# A minibinder for a GntR family regulator, swap by swap

The target is a GntR family transcriptional regulator, and the binder is a 66-residue miniprotein.

Target sequence: MLGWNADRRRPPNGADTGMKGSLTVAEAMPETGNGRDEEARAENVYQLVLEGIVTGTYAQGMRLRERELSELYNVSRIPVREAIQRLEQDGFVATFPRRGAVVRQLTLTDVNELFDVRLCLETFAARMAATRVAEGSDGGRLEELMEASKAAIDDERTDDVALISAELHAEIVRLSGNRLLIESVKPLFGRMRWIFGLAHNRSNELQRDEHTELCNAILKGKPDLAYSLAYSHIELGREPVLAGLAETLEP

Starting design: NKKALILEAKDLRKDIVKLEGMVGKVEARMKSEKASKRDPDIVKFLKANIKGIKARLKRVIKAINS

Co-folded model of the target and the binder:
Amino acid sequence: MLGWNADRRRPPNGADTGMKGSLTVAEAMPETGNGRDEEARAENVYQLVLEGIVTGTYAQGMRLRERELSELYNVSRIPVREAIQRLEQDGFVATFPRRGAVVRQLTLTDVNELFDVRLCLETFAARMAATRVAEGSDGGRLEELMEASKAAIDDERTDDVALISAELHAEIVRLSGNRLLIESVKPLFGRMRWIFGLAHNRSNELQRDEHTELCNAILKGKPDLAYSLAYSHIELGREPVLAGLAETLEP
Amino acid sequence: NKKALILEAKDLRKDIVKLEGMVGKVEARMKSEKASKRDPDIVKFLKANIKGIKARLKRVIKAINS
Repeated sequence: MLGWNADRRRPPNGADTGMKGSLTVAEAMPETGNGRDEEARAENVYQLVLEGIVTGTYAQGMRLRERELSELYNVSRIPVREAIQRLEQDGFVATFPRRGAVVRQLTLTDVNELFDVRLCLETFAARMAATRVAEGSDGGRLEELMEASKAAIDDERTDDVALISAELHAEIVRLSGNRLLIESVKPLFGRMRWIFGLAHNRSNELQRDEHTELCNAILKGKPDLAYSLAYSHIELGREPVLAGLAETLEP
Repeated sequence: NKKALILEAKDLRKDIVKLEGMVGKVEARMKSEKASKRDPDIVKFLKANIKGIKARLKRVIKAINS
């Protein structure tokens, strides 16, 4: 009945997630079969639990019980167990001998480390994306995400701003065309969504302008400019995110 | 050719202005209550990139005039 809630969490029409193709690998799978059904279900459970972590439905430190998830998502325990194992490998969940699976506790150190990795990878990705656009690659999805970001900020839709910001950065990586990079950073974008969703004290007008300048440099095919703007955008965002989390997260 | 070099020089000048504007934004934040200990490194990074673009512009202008 309320399936639109998941749809309403998406950006406005035309601003689908930058990782839409990557995140929908299970949706690109052929009609359901035996082993393929279980793998597809495990991927769906992974995404549903990740969404719950990112949105706060599954709070930090909350225990994730296989039976309860199996009943909630109407699947057997096998895909739930596989999804939890993947979430642990990706750093969203920790398992303990007696407590089972628990949503991890983020720290300010985790936030700083995320920004350090973003400096290395997203600046390179921005330069490559701009190069590919200059060579004729289609930047239309990036342009759509840029416009969705502006709208969400102007409308003061804080949760949408965090989601769209993470998706915009993921689309820059996808547009870089480097498949190893795209696959390697998928869990990092989940962390980015999680962290941005938790942070409340950010300058939306400066973020909007920074996203616009960076995206335009890529869309106009200017690699050296895109590189410089990506670096400054990431570093300008670091302290506001840390400040927004300083009272809720441990060092 | 000369026409392509003139267009390149125009684009490089626009990029320099844009990055100099960004330096100004960071320097304004440095003087505000929202200053970050990382702001000097951001300025240093941007200034190094502006210097590189200016050097490239100088080479393009020299090629136009040769």

The starting design lays two helices against a mostly helical patch near the target's C-terminus. On the binder's first helix, Asp15 and Lys18 form salt bridges with the target's Lys222 and Glu213, Leu19 rests on Leu225 and Ser228, and Arg29 reaches Leu236. On the second, Phe45 lies against Tyr227, Ser228 and Tyr231, Leu46 meets Ser232, and Asn49 hydrogen-bonds to Ser228. Throughout, residues numbered above 100 are the target's, and the rest are the binder's.

All structures and outcomes here are computed, with each effect drawn from comparing predicted complexes rather than from measurement. Each step modifies the baseline, the best design so far.

## Step 1: alanine in place of Ser36

For the Ala36 variant, the predicted affinity declines. Ser36, in the loop between the helices, rests against the target's Glu239, while alanine makes no lasting contact. Losing a hydroxyl beside an acidic side chain may be the cost. Serine stays.

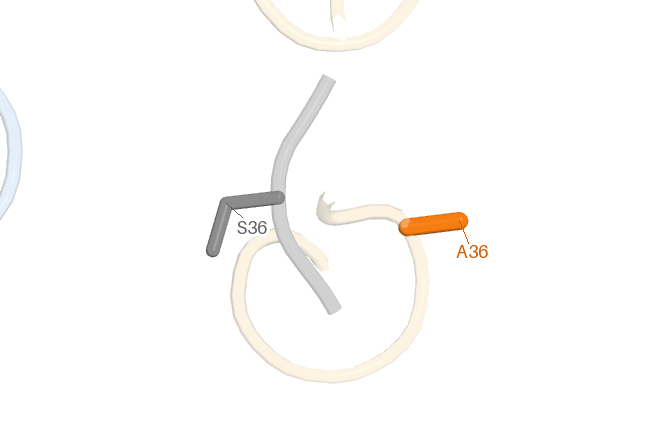
Alanine in place of Ser36, with the old binder laid onto the new pose and no target residue near enough to draw; close-ups show old side chains in gray, new ones in orange and target residues in blue. Each close-up shows one of several predicted models, with close polar atoms joined by dashes; some don't hold up in repeat predictions, and the text doesn't count them.

## Step 2: methionine in place of Arg29

The modelled interaction between the target and the Met29 variant is essentially unaffected. Arg29 both leans on Leu236 and hydrogen-bonds to its backbone. Methionine keeps only the nonpolar contact, which suggests that the hydrogen bond adds little. The baseline keeps arginine.

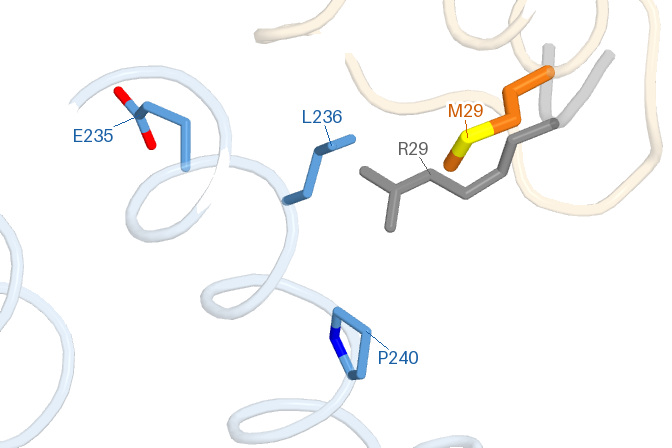
Methionine in place of Arg29, with the target's Glu235, Leu236 and Pro240.

## Step 3: isoleucine in place of Val26

Carrying Ile26, the predicted complex appears more stable than the baseline. Val26, on the first helix, only grazes Leu236, and isoleucine has no consistent target contact, so the local contacts do not explain the gain. Elsewhere, Met22 settles onto Leu229 and Ser36 leaves Glu239, so the extra methyl group may subtly reseat the binder. Ile26 joins the baseline.

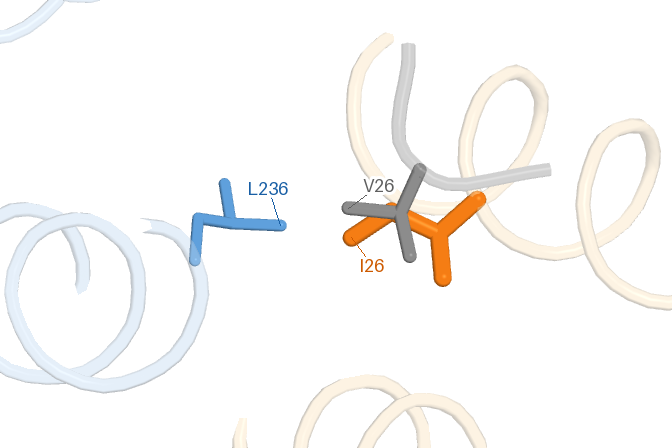
Isoleucine in place of Val26, with the target's Leu236.

## Step 4: histidine, asparagine and serine in place of Arg29, Arg38 and Leu46

After these swaps, the binder likely binds much more loosely. His29 lies against Glu235 and Leu236. On the second helix, Asn38 meets Tyr231 where arginine met Arg238, and Ser46 turns leucine's packing on Ser228 into a hydrogen bond.

The whole binder shifts: Asp11 finds Lys220 and Lys222, but Lys18 loses Glu213 and Leu225, and Leu19 leaves Ser228. The new polar contacts apparently fail to compensate. No single swap can be blamed, and none is kept.

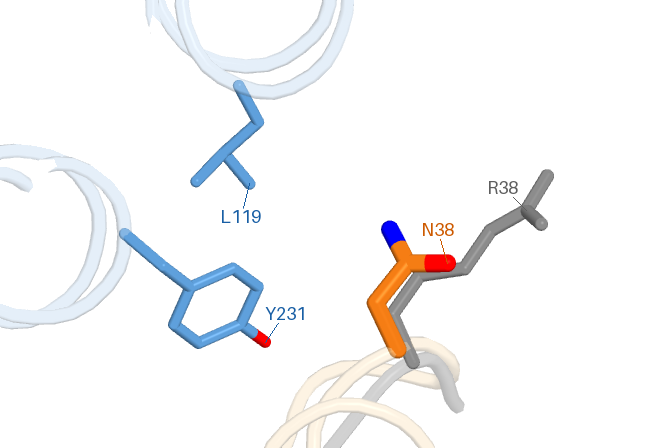
Asparagine in place of Arg38, with the old binder laid onto the new pose and the target's Leu119 and Tyr231 drawn.

## Step 5: asparagine in place of Asp15

Against the baseline, Asn15 is predicted to lose heavily on binding. Asparagine is about the size of aspartate and still touches Leu225, but it is neutral, and the salt bridge to Lys222 disappears. Asp11 takes up that lysine without rescuing the design. Because the swap changes charge while preserving shape, it argues for a negative charge at this particular position. Asp15 stays.

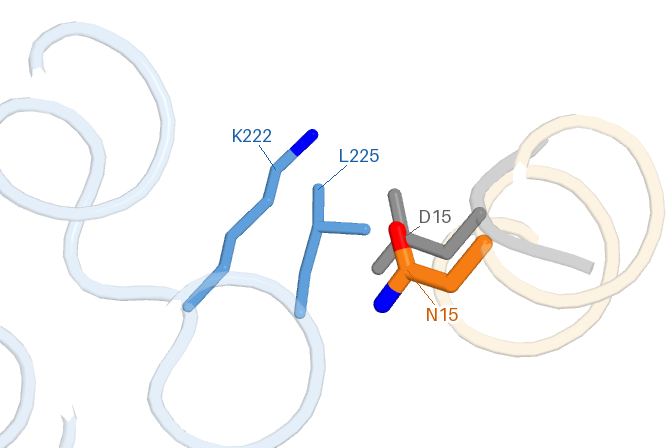
Asparagine in place of Asp15, with the target's Lys222 and Leu225.

## Step 6: phenylalanine in place of Ile53

For the Phe53 variant, the predicted affinity holds steady. Ile53, on the second helix, touches Asp224, and the larger ring extends to Leu225 as well. Ile26 also reaches Leu236, but Leu19 leaves Ser228 and Asn49 leaves Tyr227. These gains and losses may simply cancel. The baseline is unchanged.

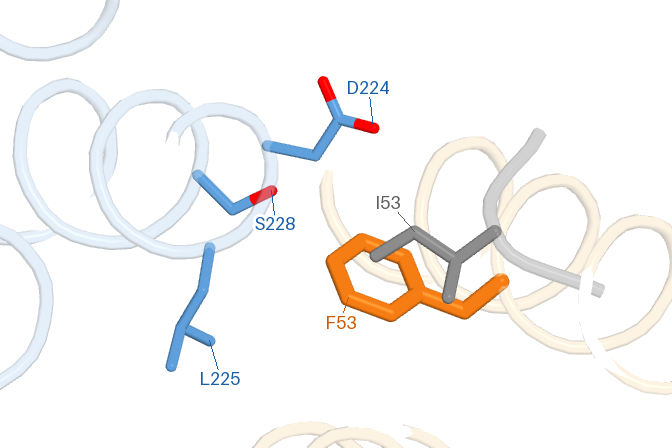
Phenylalanine in place of Ile53, with the target's Asp224, Leu225 and Ser228.

## Step 7: arginine in place of Met22

The modelled interaction between the target and the Arg22 variant suffers. Arginine keeps methionine's packing on Leu229 and adds a salt bridge to Glu213, along with hydrogen bonds to Ser232 and the Leu229 backbone. Leu19, Ile26 and Leu46 gain contacts too.

The contacts alone would suggest the opposite result. One possibility is that Lys18, a helical turn away, already pairs with Glu213, so the arginine crowds another positive charge around the same partner. The baseline keeps Met22.

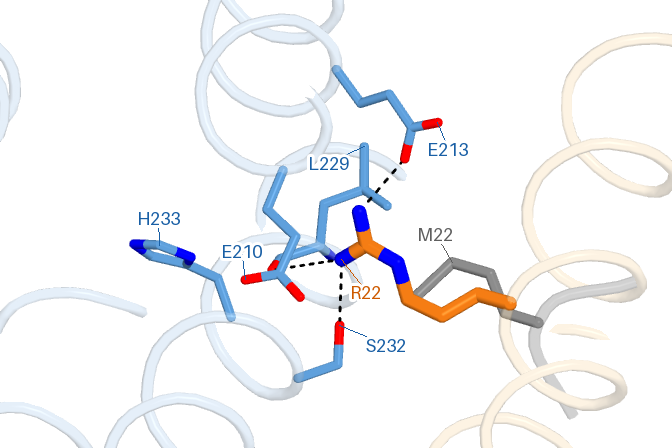
Arginine in place of Met22, with the target's Glu210, Glu213, Leu229, Ser232 and His233.

## Step 8: serine, asparagine and methionine in place of Lys18, Phe45 and Arg56

Carrying these swaps, the complex appears far less stable than the baseline, and the prediction finds no reliable placement for the binder. The old residues supplied salt bridges from Lys18 to Glu213 and Arg56 to Asp224, plus Phe45's packing against Tyr227 and Tyr231. Removing anchors from both helices at once may be too much, though their shares cannot be separated. The swaps are dropped.

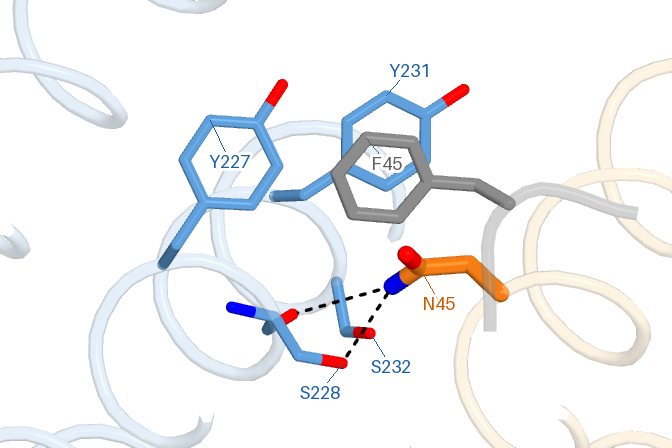
Asparagine in place of Phe45, with the target's Tyr227, Ser228, Tyr231 and Ser232.

## Step 9: asparagine in place of Arg56

After this swap, the binder likely binds as before. The shorter, neutral asparagine gives up the salt bridge to Asp224 and makes no stable contact in return. Unlike the Asp15 pairing, this one seems dispensable, which also makes it an unlikely sole cause of the previous loss. Arg56 remains.

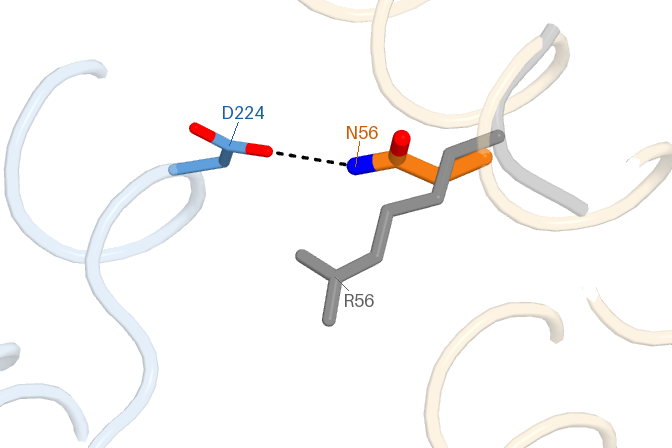
Asparagine in place of Arg56, with the target's Asp224.

## Step 10: leucine, aspartate and methionine in place of Arg29, Arg38 and Phe45

Against the baseline, this trio likely loses by a wide margin, with no trustworthy binding position predicted. Arg29 only brushed Leu236, whereas Arg38 lay against Arg238 and Phe45 against the tyrosines.

Aspartate might seem a good partner for Arg238, but Glu235 and Glu239 flank that residue and could repel it. Methionine also lacks phenylalanine's flat ring. Either could contribute, and the baseline stands.

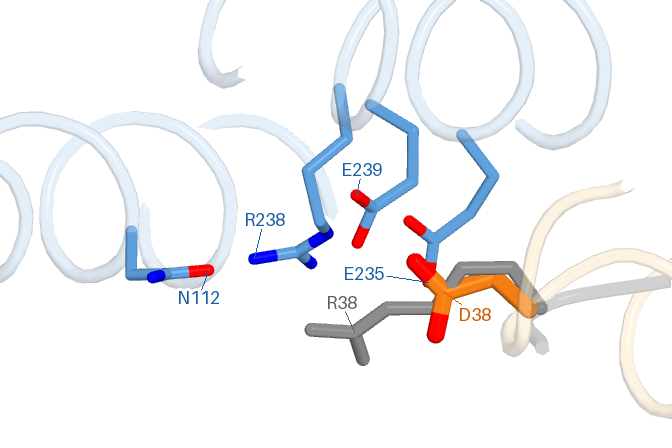
Aspartate in place of Arg38, with the target's Asn112, Glu235, Arg238 and Glu239.

## Step 11: valine, arginine and phenylalanine in place of Lys18, Met22 and Ile53

For this variant, the predicted affinity improves. Val18 gives up lysine's salt bridge to Glu213 and sits against Leu225 and Leu229. Arg22 pairs with Glu213, lies along Glu210 and Leu229, and hydrogen-bonds to Ser232 and the Leu229 backbone. Phe53 covers Asp224 and Leu225. Elsewhere, Lys25 pairs with Asp209, Leu19 reaches Leu229 and Ile26 reaches Leu236, while Asn49 leaves Tyr227.

Alone, Arg22 was unfavorable and Phe53 neutral. Removing Lys18 plausibly frees Glu213 for arginine while adding a nonpolar partner for the target's leucines. Val18 is not tested alone, however, so the credit belongs to the combination. All three swaps enter the baseline.

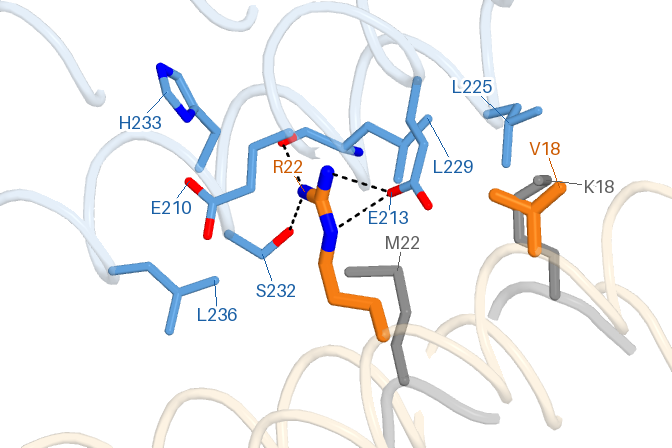
Arginine in place of Met22 and valine in place of Lys18, with the target's Glu210, Glu213, Leu225, Leu229, Ser232, His233 and Leu236.

## Step 12: isoleucine, leucine and asparagine in place of Arg38, Phe45 and Leu46

The modelled interaction with the target suffers badly. In the current baseline, Arg38 forms salt bridges with Glu235 and Glu239, despite the like charge of Arg238 nearby. Isoleucine exchanges these for contact with Leu236. Leu45 retains Tyr231 but loses Tyr227 and Ser228, and Asn46 only skims the serines. Ile42 also leaves Leu236. The second helix seems to lose both charge pairing and close fit, and the swaps are discarded.

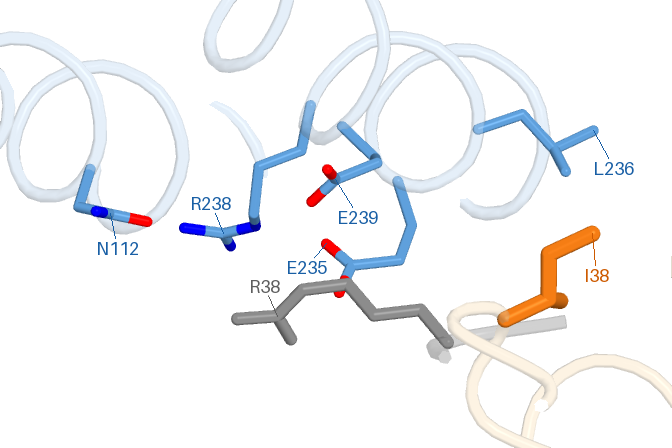
Isoleucine in place of Arg38, with the target's Asn112, Glu235, Leu236, Arg238 and Glu239.

## Step 13: serine, glutamine and tyrosine in place of Asp15, Arg22 and Phe53

Carrying these swaps, the predicted complex appears much less stable than the baseline. Ser15 loses Lys222, and Gln22 makes only glancing contacts where arginine had a salt bridge and hydrogen bonds. Tyr53 trades ring packing for a hydrogen bond to the Leu225 backbone. Step 5 suggests that neutralizing position 15 could account for much of the loss, although the other swaps may add to it. None is kept.

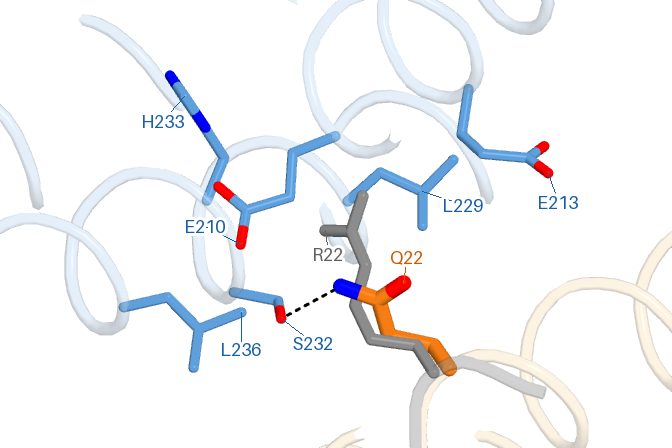
Glutamine in place of Arg22, with the target's Glu210, Glu213, Leu229, Ser232, His233 and Leu236.

## Step 14: valine, aspartate and lysine in place of Leu19, Ser36 and Phe53

After these swaps, the binder likely binds far more weakly. The shorter Val19 loses Leu229 and hardly reaches Leu225, Asp36 sets a negative charge against Glu239, and Lys53 finds no lasting partner. The Lys25–Asp209 and Arg38–Glu235 salt bridges also vanish. Thinner packing around Leu225 and repulsion at the loop are both plausible causes. The baseline stands.

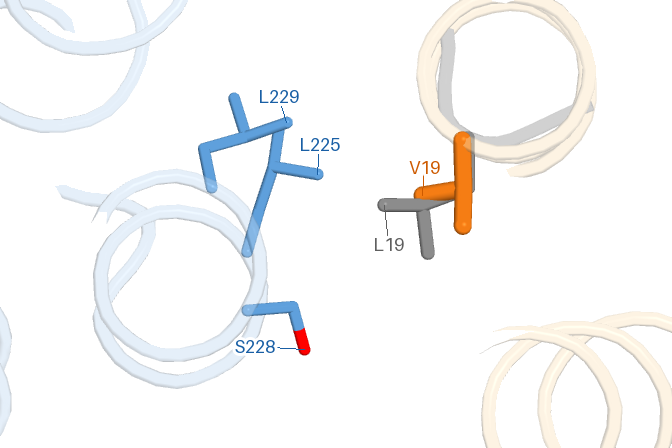
Valine in place of Leu19, with the target's Leu225, Ser228 and Leu229.

## Step 15: lysine, proline and aspartate in place of Arg38, Phe45 and Leu46

Against the baseline, this set likely loses on binding. Lys38 keeps the positive charge but holds neither glutamate. Pro45 touches Ser228 and Tyr231 but misses Tyr227, and proline tends to distort helices. Asp46 replaces leucine's packing on Ser232 with hydrogen bonds to Ser228 and Ser232, which may not repay the cost of taking a charge out of water. These swaps are dropped.

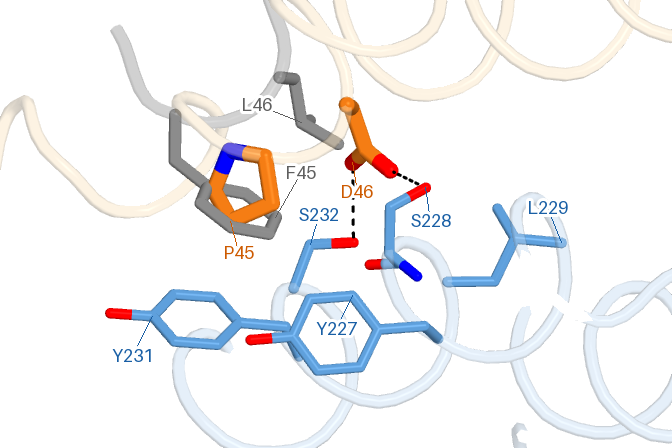
Proline in place of Phe45 and aspartate in place of Leu46, with the target's Tyr227, Ser228, Leu229, Tyr231 and Ser232.

## Step 16: serine in place of Asn1

For the Ser1 variant, the predicted affinity is about the same. Neither residue engages the target from the binder's N-terminal tip. Val18 loses contact with Leu225, a hint that individual contacts can flicker between predictions with little consequence. Asn1 stays.

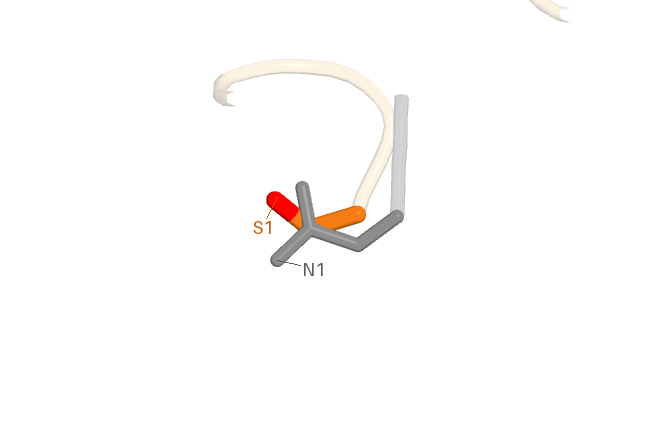
Serine in place of Asn1, with no target residue near enough to draw.

## Step 17: glutamate in place of Asp39

The modelled interaction between the target and the Glu39 variant is effectively unchanged. Both acidic side chains only brush Leu236 from the second helix, so the added length seems to matter little, even though Arg29 gains contact with Leu206. Asp39 stays.

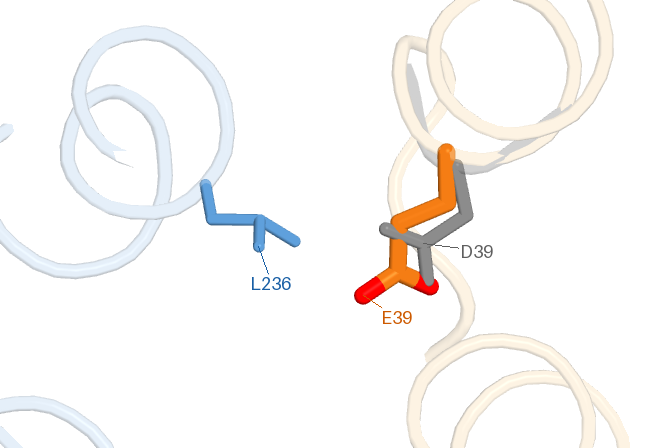
Glutamate in place of Asp39, with the target's Leu236.

## The final design and what the target wants

The best design comes from step 11 and carries Val18, Arg22, Ile26 and Phe53. It is predicted to bind far better than the start, with a confidently modelled interface.

Final design: NKKALILEAKDLRKDIVVLEGRVGKIEARMKSEKASKRDPDIVKFLKANIKGFKARLKRVIKAINS

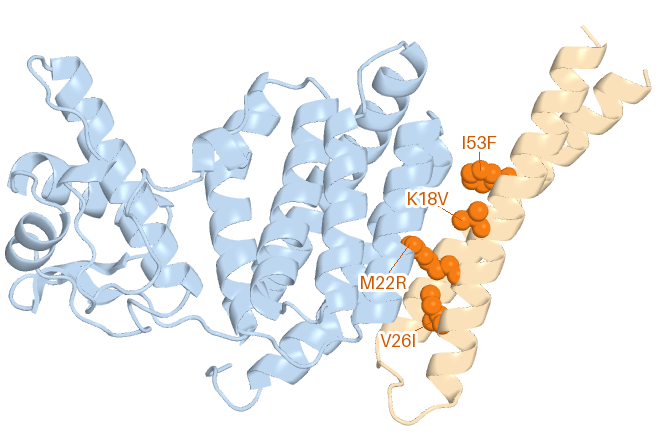
The whole final complex, with the target in pale blue, the binder in pale orange and side chains that differ from the start as orange spheres.

The predictions favor nonpolar cover for the target's Leu225, Leu229 and Leu236, supplied by the binder's Val18, Leu19, Ile26, Ile42 and Phe53. They also favor keeping aromatic Phe45 against Tyr227 and Tyr231, with Leu46 and Asn49 facing the serines, although the evidence for positions 45 and 46 comes only from grouped swaps.

Around this packing, the clearest preference is a negative charge at position 15 for Lys222. Arg22 suits Glu213 when accompanied by Val18 and Phe53, and Lys25 and Arg38 meet the target's other acidic residues. Serine is preferred to alanine at position 36, while positions 1, 29, 39 and 56 tolerate the single swaps tried.

The modelled results argue against neutralizing Asp15 or adding Arg22 alone beside Lys18. More tentatively, they discourage acidic residues near Glu235 and Glu239, and shrinking the central nonpolar side chains or making them polar.